User: The target is large ribosomal subunit protein uL18 from Methylococcus capsulatus.

Target sequence: MDKKQARLKRAAKTRHVIRAMGANRLTVHRTPRHIYAQVISPDGGTVLAAASTLESAIRETLPVTGNKDAAIAVGRRIAEKALAVGISSVAFDRSGFKYHGRVKALAEAAREAGLQF

Starting minibinder: SEERSYGVLRVRLEIDEEGYRIVMEGVQTTSFRMSREEAIEMVRWLISNVRRFAPRSGPESIRRLEEMLRELQ

Predicted starting complex, target first:
């Protein structure tokens, strides 16, 4: 194997490791009254965007914060904030919740708002 | 020359006469006011996230979050 082939192989391995560890992650958490979303950097060291039904802009505009409509609002908001800082692609992490109900509503709204996952 | 985020989160807890606020500092700073019980739940969720996403780089973040959890309890 010549030096160029060895370098390309190392670059591909590094790219693979970065891809496995290197995705920004959209994580969600829900309680009976609220839903929360964060986009976290690949190394876990930075919250790049965060949204929740606790935000005054959302809490004050919705009659209930624990339903699918509130989750849709959070999904739009987290996508909006992520796109504003240059993040268009994430890995979705349900944090152990099933993909239905409020979690699904949040995710579908984030996708419709332009976040890719 | 202060610092940057380490581990998962740059998070702090503010406690005042109006209650509890968790401040998340990143590219955008976001804060949420909540009850004590909601803050405990959020901090436990953040600890779980650090353990899952940054097992090697997260010990200092976990220590800070656990200290925060103790202050809430």

All structures and binding outcomes here are a model's predictions, not measurements.

What happens on changing the binder's glutamine 28 to methionine, phenylalanine 32 to tryptophan and valine 43 to threonine?

Model: The design is more likely to bind, by the model, and becomes the template, the best so far, on which the next step builds. Met28 keeps the contact with target Val85 and adds Ala49 and Lys81. Trp32's larger ring retains target Ala50, Leu54 and Glu55 while reaching Ala51 and Ser52. Position 43 has no consistent contact either way. Broader packing probably helps, though no single replacement can be credited.

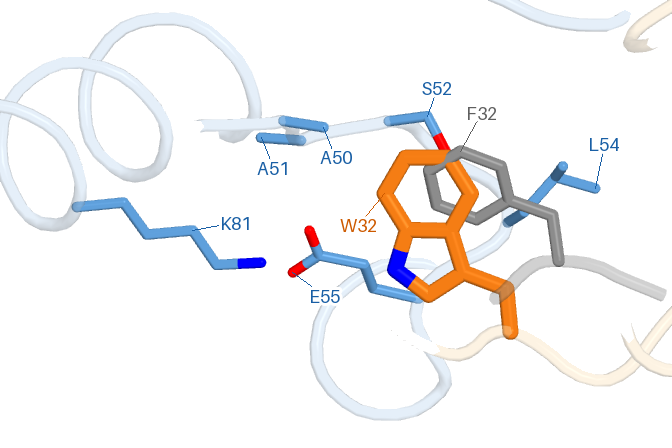
Phenylalanine 32 to tryptophan, old side chain gray and new orange, with target Ala50, Ala51, Ser52, Leu54 and Glu55 in blue. Here and below, any dashes link polar atoms that lie close in one sampled model; a bond that most other predictions lack is treated as absent in the text.

User: How about glycine 26 to glutamate, glutamate 41 to aspartate and arginine 52 to lysine?

Model: The model makes binding less likely, so the template stays. In it, Gly26 grazes target Thr46 and Val47, Glu41 hydrogen-bonds to target Tyr36, and Arg52 forms a salt bridge with target Asp93 and a hydrogen bond with Ser95. Lysine may not reproduce arginine's bonding, but the variant cannot be placed reliably.

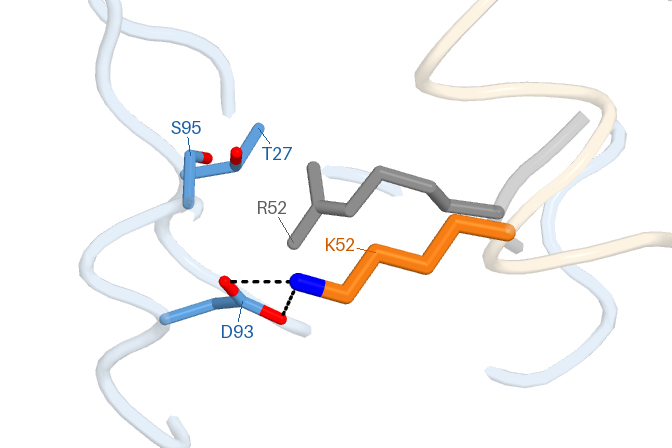
Arginine 52 to lysine, with target Thr27, Asp93 and Ser95.

User: And glutamate 38 to leucine with asparagine 49 to leucine?

Model: This pair is less likely to bind, by the model, and is dropped. Glu38 hydrogen-bonds to target His34 and pairs with Arg59, while Asn49 hydrogen-bonds to target Gln38. Leucine side chains can do none of this, a plausible cause, although the new arrangement is uncertain.

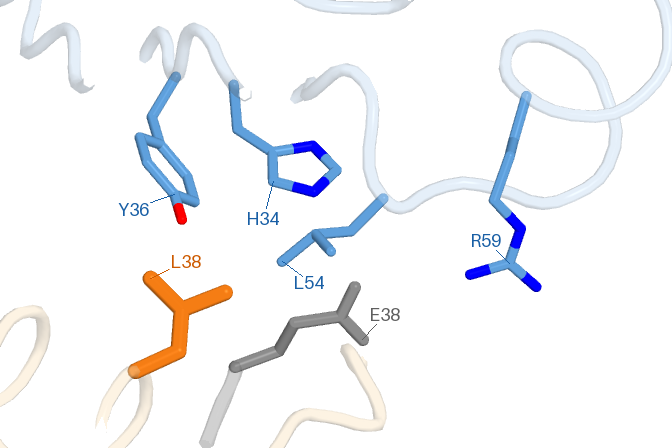
Glutamate 38 to leucine, with target His34, Leu54 and Arg59.

User: What of glutamate 41 to glutamine, leucine 46 to isoleucine and arginine 52 to methionine?

Model: Binding is predicted to be less likely, and the template stands. No dependable complex emerges. Methionine lacks the charge that pairs Arg52 with target Asp93, but disturbing Glu41's bond to target Tyr36, or Leu46's faint contact with target Gln38, could also matter.

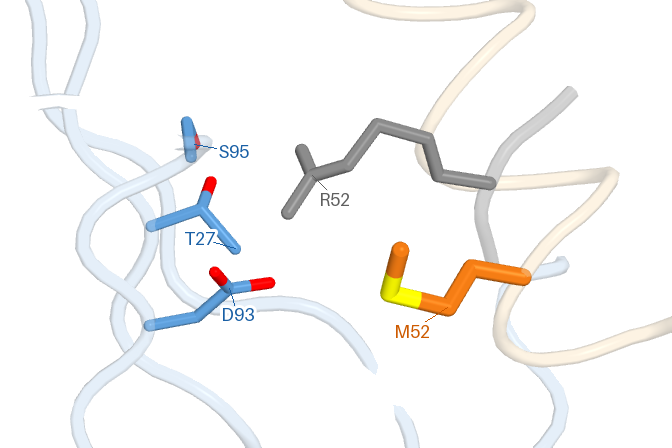
Arginine 52 to methionine, with target Asp93 and Ser95.

User: What does valine 27 to proline do?

Model: It makes the design more likely to bind, by the model, and joins the template. Both residues rest against target Leu48 and Val85, so contacts do not explain the gain. Proline restricts the backbone and may steady this binder loop.

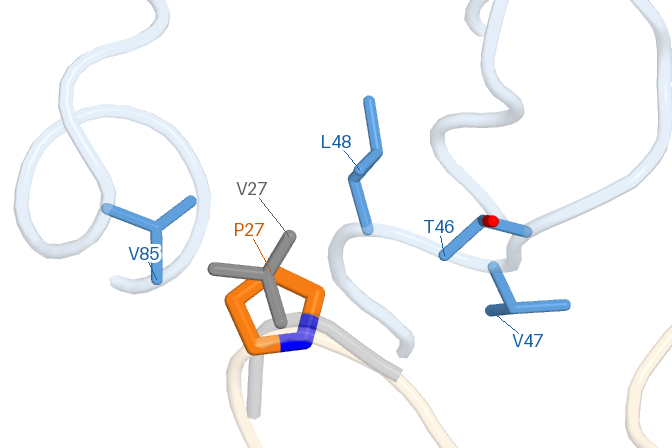
Valine 27 to proline, with target Leu48 and Val85.

User: Then proline 27 to glutamate with leucine 46 to alanine?

Model: The modelled chance of binding falls, so neither is kept. Glu27 holds target Leu48 but loses Val85, and Ala46 gives up a light touch on target Gln38. Binder Leu9 gains a backbone bond to target Gly45 and packing with Val47, apparently too little compensation. A charge may suit the nonpolar patch poorly.

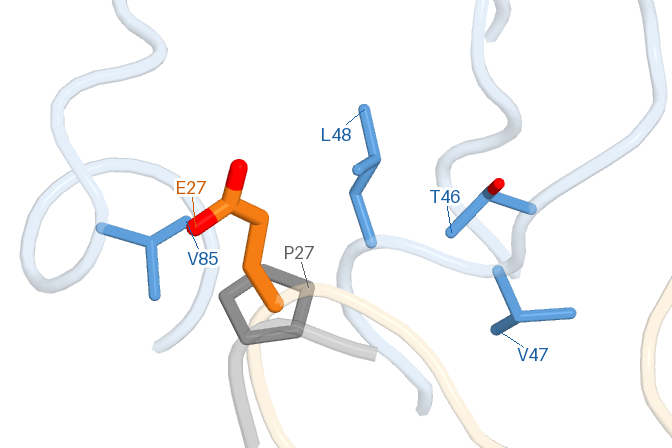
Proline 27 to glutamate, with target Leu48 and Val85.

User: What follows from arginine 52 to threonine and alanine 54 to proline?

Model: Binding is about as likely as before, by the model, and the template is unchanged. Thr52 trades the salt bridge with target Asp93 for contact with Ala12 and a hydrogen bond to Arg15. Pro54 grazes target Arg19 instead of Asp43 and Gly44. Binder Asn49 also bonds to target Arg15, while some packing on target Thr27, Tyr36 and Ile40 disappears. Gains and losses seem to cancel.

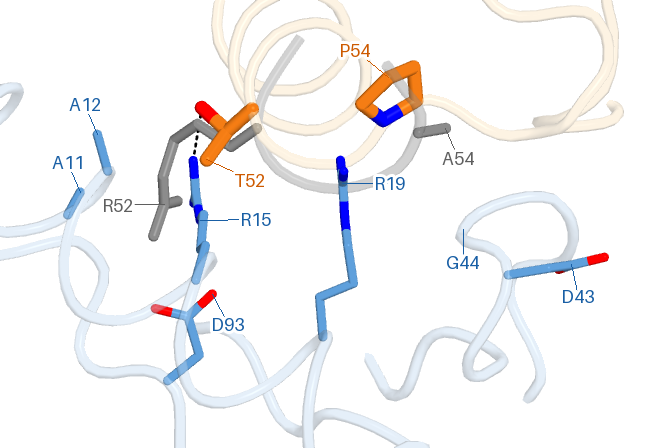
Arginine 52 to threonine and alanine 54 to proline, with target Ala12, Arg15, Arg19 and Asp93.

User: How do glutamate 38 to aspartate, tryptophan 45 to phenylalanine and alanine 54 to threonine fare?

Model: The model finds this design more likely to bind, and all three enter the template. Asp38 leaves target His34 and Leu54 for a salt bridge with Arg33. Trp45 spans target Thr27, Val28, His29, Tyr36 and Gln38, whereas Phe45 meets just His29 and Ser95. Thr54 only brushes target Asp43. Packing shrinks, so the new charge pair or an easier fit for the smaller ring may be responsible.

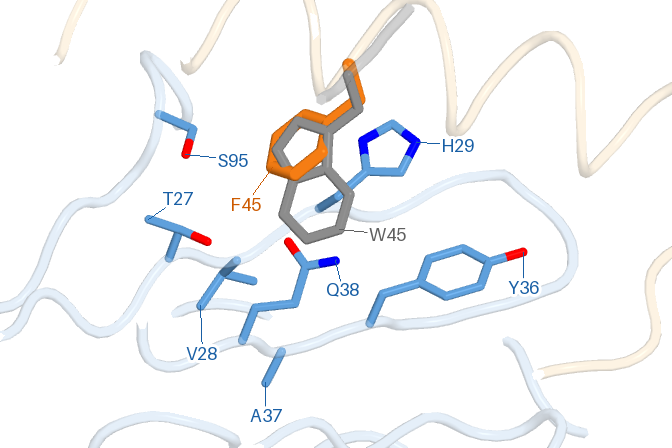
Tryptophan 45 to phenylalanine, with target Thr27, His29, Tyr36 and Ser95.

User: What about methionine 28 to tyrosine, phenylalanine 45 to leucine and phenylalanine 53 to aspartate?

Model: Together they make binding less likely in the prediction and are discarded. Tyr28 loses target Lys81, and Leu45 swaps target Ser95 for Tyr36. Asp53 gains a salt bridge with target Arg25 but loses Thr27. The lost packing may outweigh that bridge.

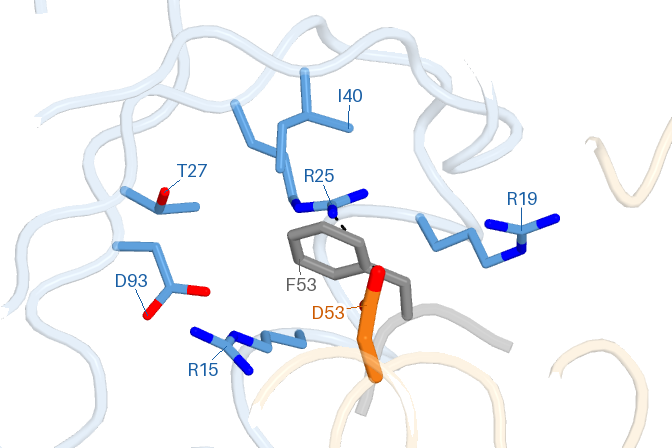
Phenylalanine 53 to aspartate, with target Arg25 and Thr27.

User: And arginine 10 to serine, tryptophan 32 to phenylalanine and methionine 42 to phenylalanine?

Model: By the model, that design is far less likely to bind, so the template holds. Its placement is unresolved. In the template, Arg10's backbone bonds to target Gly45, Met42 lies against target Tyr36, and Trp32 hydrogen-bonds to target Ser52 and Glu55. Phenylalanine lacks tryptophan's reach and ring NH, making position 32 one suspect.

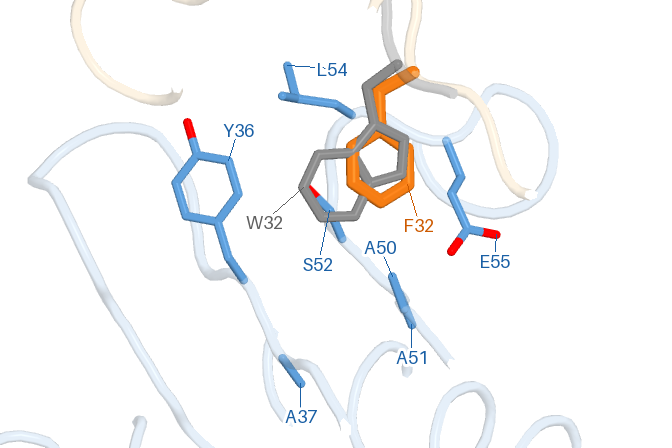
Tryptophan 32 to phenylalanine, with target Tyr36, Ser52 and Glu55.

User: Suppose the step is methionine 34 to phenylalanine with phenylalanine 53 to leucine?

Model: The predicted likelihood of binding drops sharply, and both are left behind. Phe34 touches target Tyr36 and Leu54 just as methionine does, while Leu53 keeps target Arg25 but loses Thr27. New contacts appear elsewhere, including binder Glu41 with target His29. Losing the ring at 53 may hurt, but the contacts hardly explain so large a fall.

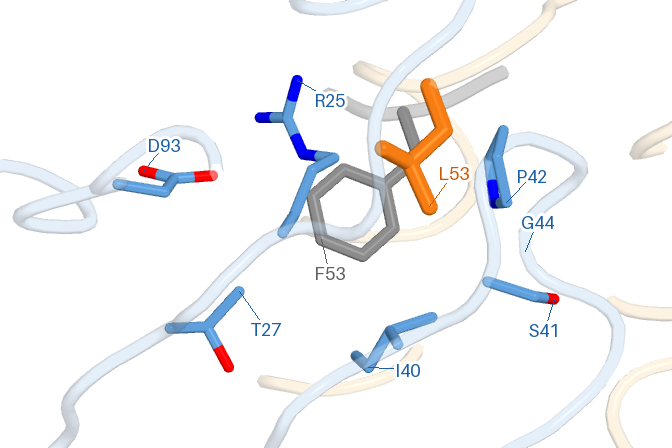
Phenylalanine 53 to leucine, with target Arg25, Thr27 and Ile40.

User: What comes of leucine 9 to glutamate and methionine 42 to glutamine?

Model: Binding becomes much less likely, by the model, and neither carries forward. Glu9 settles against target Gly45, but neighbouring binder Arg10 loses its backbone bond to that glycine. The polar Gln42 only skims target Tyr36, where methionine packs. Either loss could contribute.

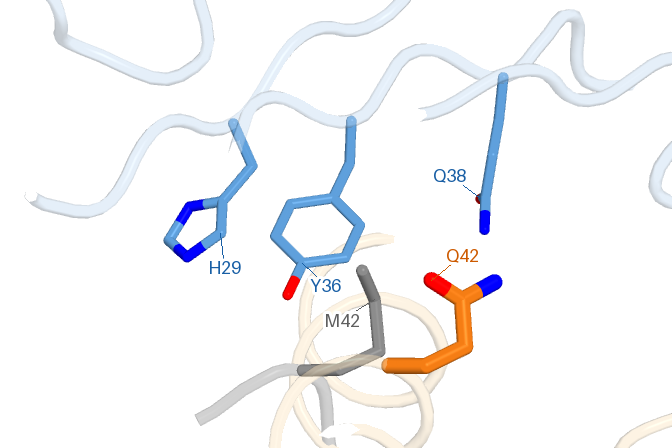
Methionine 42 to glutamine, with target Tyr36 and Gln38.

User: And valine 11 to glutamate alone?

Model: The model judges it far less likely to bind, so valine stays. Val11 makes only glancing contact with target Val47, and the variant has no trustworthy bound structure. Valine favors strands, so a charged substitute might unsettle the binder's own sheet.

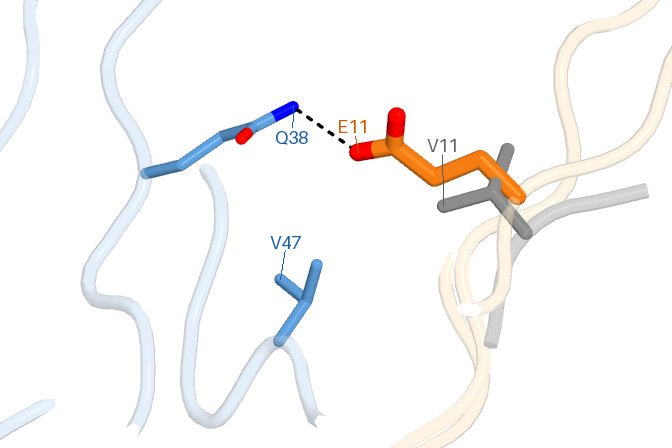
Valine 11 to glutamate, with target Gln38 and Val47.

User: What about phenylalanine 45 to leucine by itself?

Model: It is less likely to bind, by the model, and the template keeps phenylalanine. Leucine retains target His29 and exchanges Ser95 for Tyr36, while binder Trp32 adds packing on target Glu55. A flat ring of moderate size seems to fit better between target His29 and Ser95.

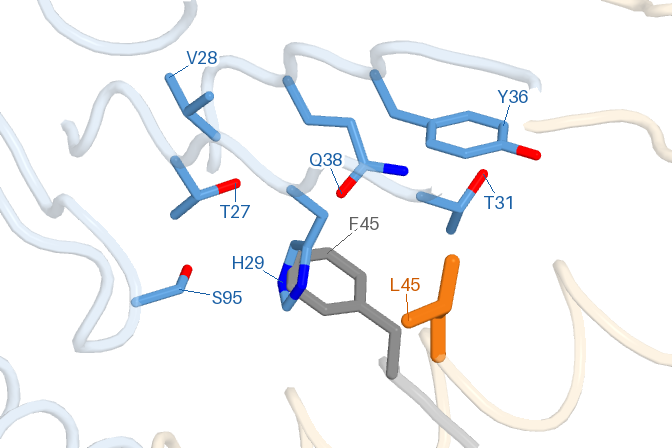
Phenylalanine 45 to leucine, with target His29, Tyr36 and Ser95.

User: How does tryptophan 32 to leucine turn out?

Model: Predicted binding is far less likely, so tryptophan remains. Trp32 covers target Tyr36, Ala50, Ala51, Ser52 and Leu54 and hydrogen-bonds to Ser52 and Glu55, whereas leucine merely touches Glu55. Binder Thr30 also loses target Ala50, and scattered new contacts do not compensate. This lone replacement points to tryptophan's broad ring as an anchor.

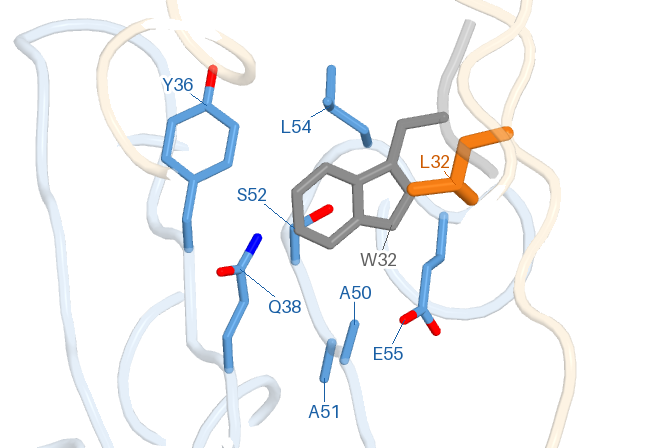
Tryptophan 32 to leucine, with target Tyr36, Ala50, Ser52, Leu54 and Glu55.

User: And phenylalanine 53 to tryptophan?

Model: This one is more likely to bind, by the model, and becomes the template. Trp53 keeps target Arg25 and Thr27, reaches Ile40 and hydrogen-bonds to Asp93. Binder Trp32 also gains target Gln38, and binder Met42 gains target His29. A larger ring with a hydrogen-bond donor appears to suit this partly polar patch.

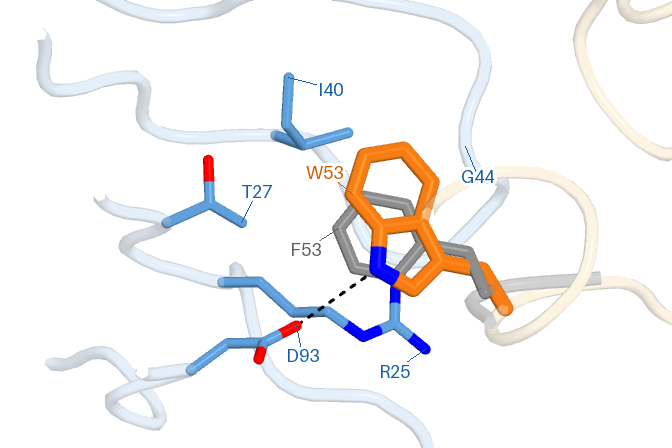
Phenylalanine 53 to tryptophan, with target Arg25, Thr27, Ile40 and Asp93.

User: What happens with glutamate 25 to lysine, methionine 34 to tryptophan and phenylalanine 45 to tyrosine?

Model: The computed chance of binding falls steeply, and none is adopted. In the template, Glu25 grazes target Thr46 and Val47, Met34 meets target Tyr36 and Leu54, and Phe45 meets target Val28, His29 and Ser95. Crowding or the reversed charge could be at fault, but without a reliable complex the cause stays open.

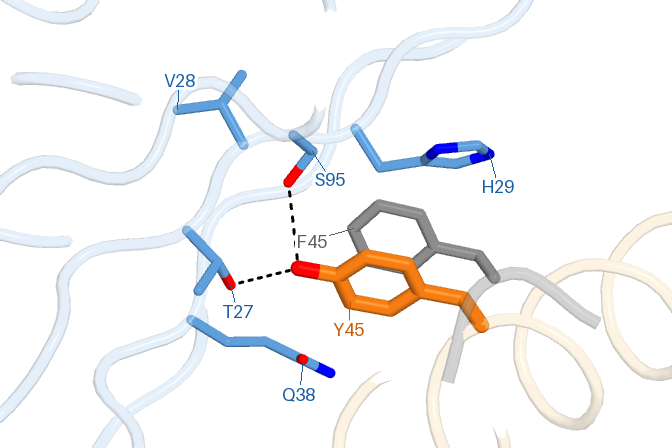
Phenylalanine 45 to tyrosine, with target Val28, His29 and Ser95.

User: How about tyrosine 6 to lysine with glutamate 41 to aspartate?

Model: Binding is more likely, by the model, and both join the template. Position 6 still only brushes target Asp43, but the shorter Asp41 turns a marginal contact with target His29 into a hydrogen bond. Binder Gly7 moves its backbone bond from target Asp43 to Gly45, while binder Met42 and Trp53 lose target His29 and Thr27, respectively. The new bonds may explain the gain. Asp41 also appears in the unfavorable second step, so the accompanying residues seem to matter.

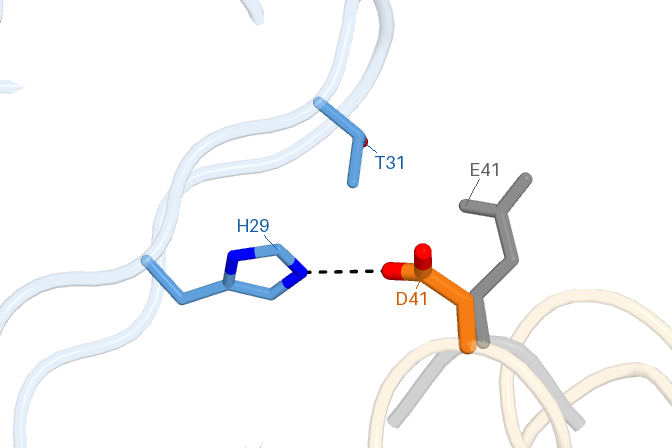
Glutamate 41 to aspartate, with target His29 and Thr31.

User: What does threonine 30 to phenylalanine do?

Model: It leaves the design less likely to bind, by the model, and is not kept. The ring extends from target Ala50 to Leu48 and Ala49, and hydrogen bonds appear from binder Glu25 to target Val47 and binder Trp53 to target Asp93. However, binder Pro27 and Met28 both lose target Val85, and Met28 loses target Lys81. The added bulk may lift that loop away.

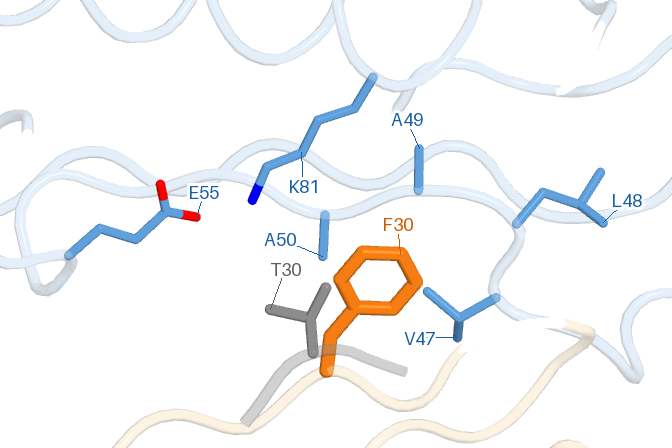
Threonine 30 to phenylalanine, with target Leu48, Ala49 and Ala50.

User: Which design is best overall?

Model: The template from step eighteen, which the model finds far more likely to bind than the starting design.

Final sequence: SEERSKGVLRVRLEIDEEGYRIVMEGPMTTSWRMSREDAIDMTRFLISNVRRWTPRSGPESIRRLEEMLRELQ

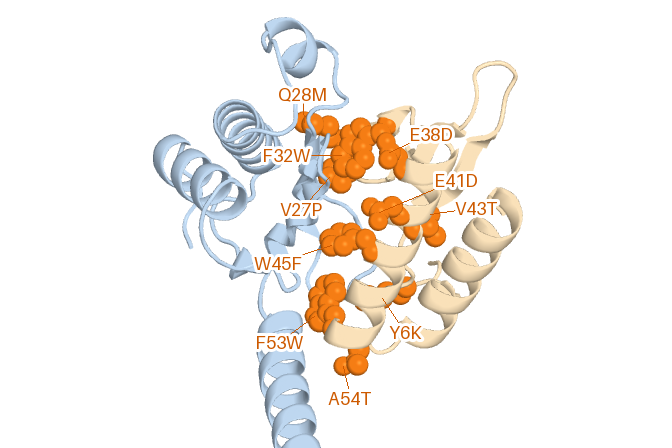
The final complex, target pale blue and binder pale orange, with side chains that differ from the start as orange spheres.

User: What does this target want from a binder?

Model: The predictions favor aromatic side chains sized to their sites, each supported by a single replacement: tryptophan at binder position 32 across target Tyr36 and Ala50 to Ser52, phenylalanine at 45 against target His29 and Ser95, and tryptophan at 53 against target Arg25 and Ile40. They also favor proline at 27 beside target Leu48 and Val85.

Combined steps give less certain support to flexible, nonpolar methionines at 28, on target Lys81 and Val85, and at 34 and 42, around target Tyr36. The favored polar links join binder Asp41 to target His29, the backbones of binder Gly7 and Arg10 to target Gly45, and binder Arg52 to target Asp93, although a binder with Thr52 and Pro54 does about as well.

The predictions argue against leucine at 32 or 45, glutamate at 11 and a bulky ring at 30. More tentatively, they disfavor aromatic rings at 34, losing the ring at 53, and charged or polar residues at 9, 27 and 42.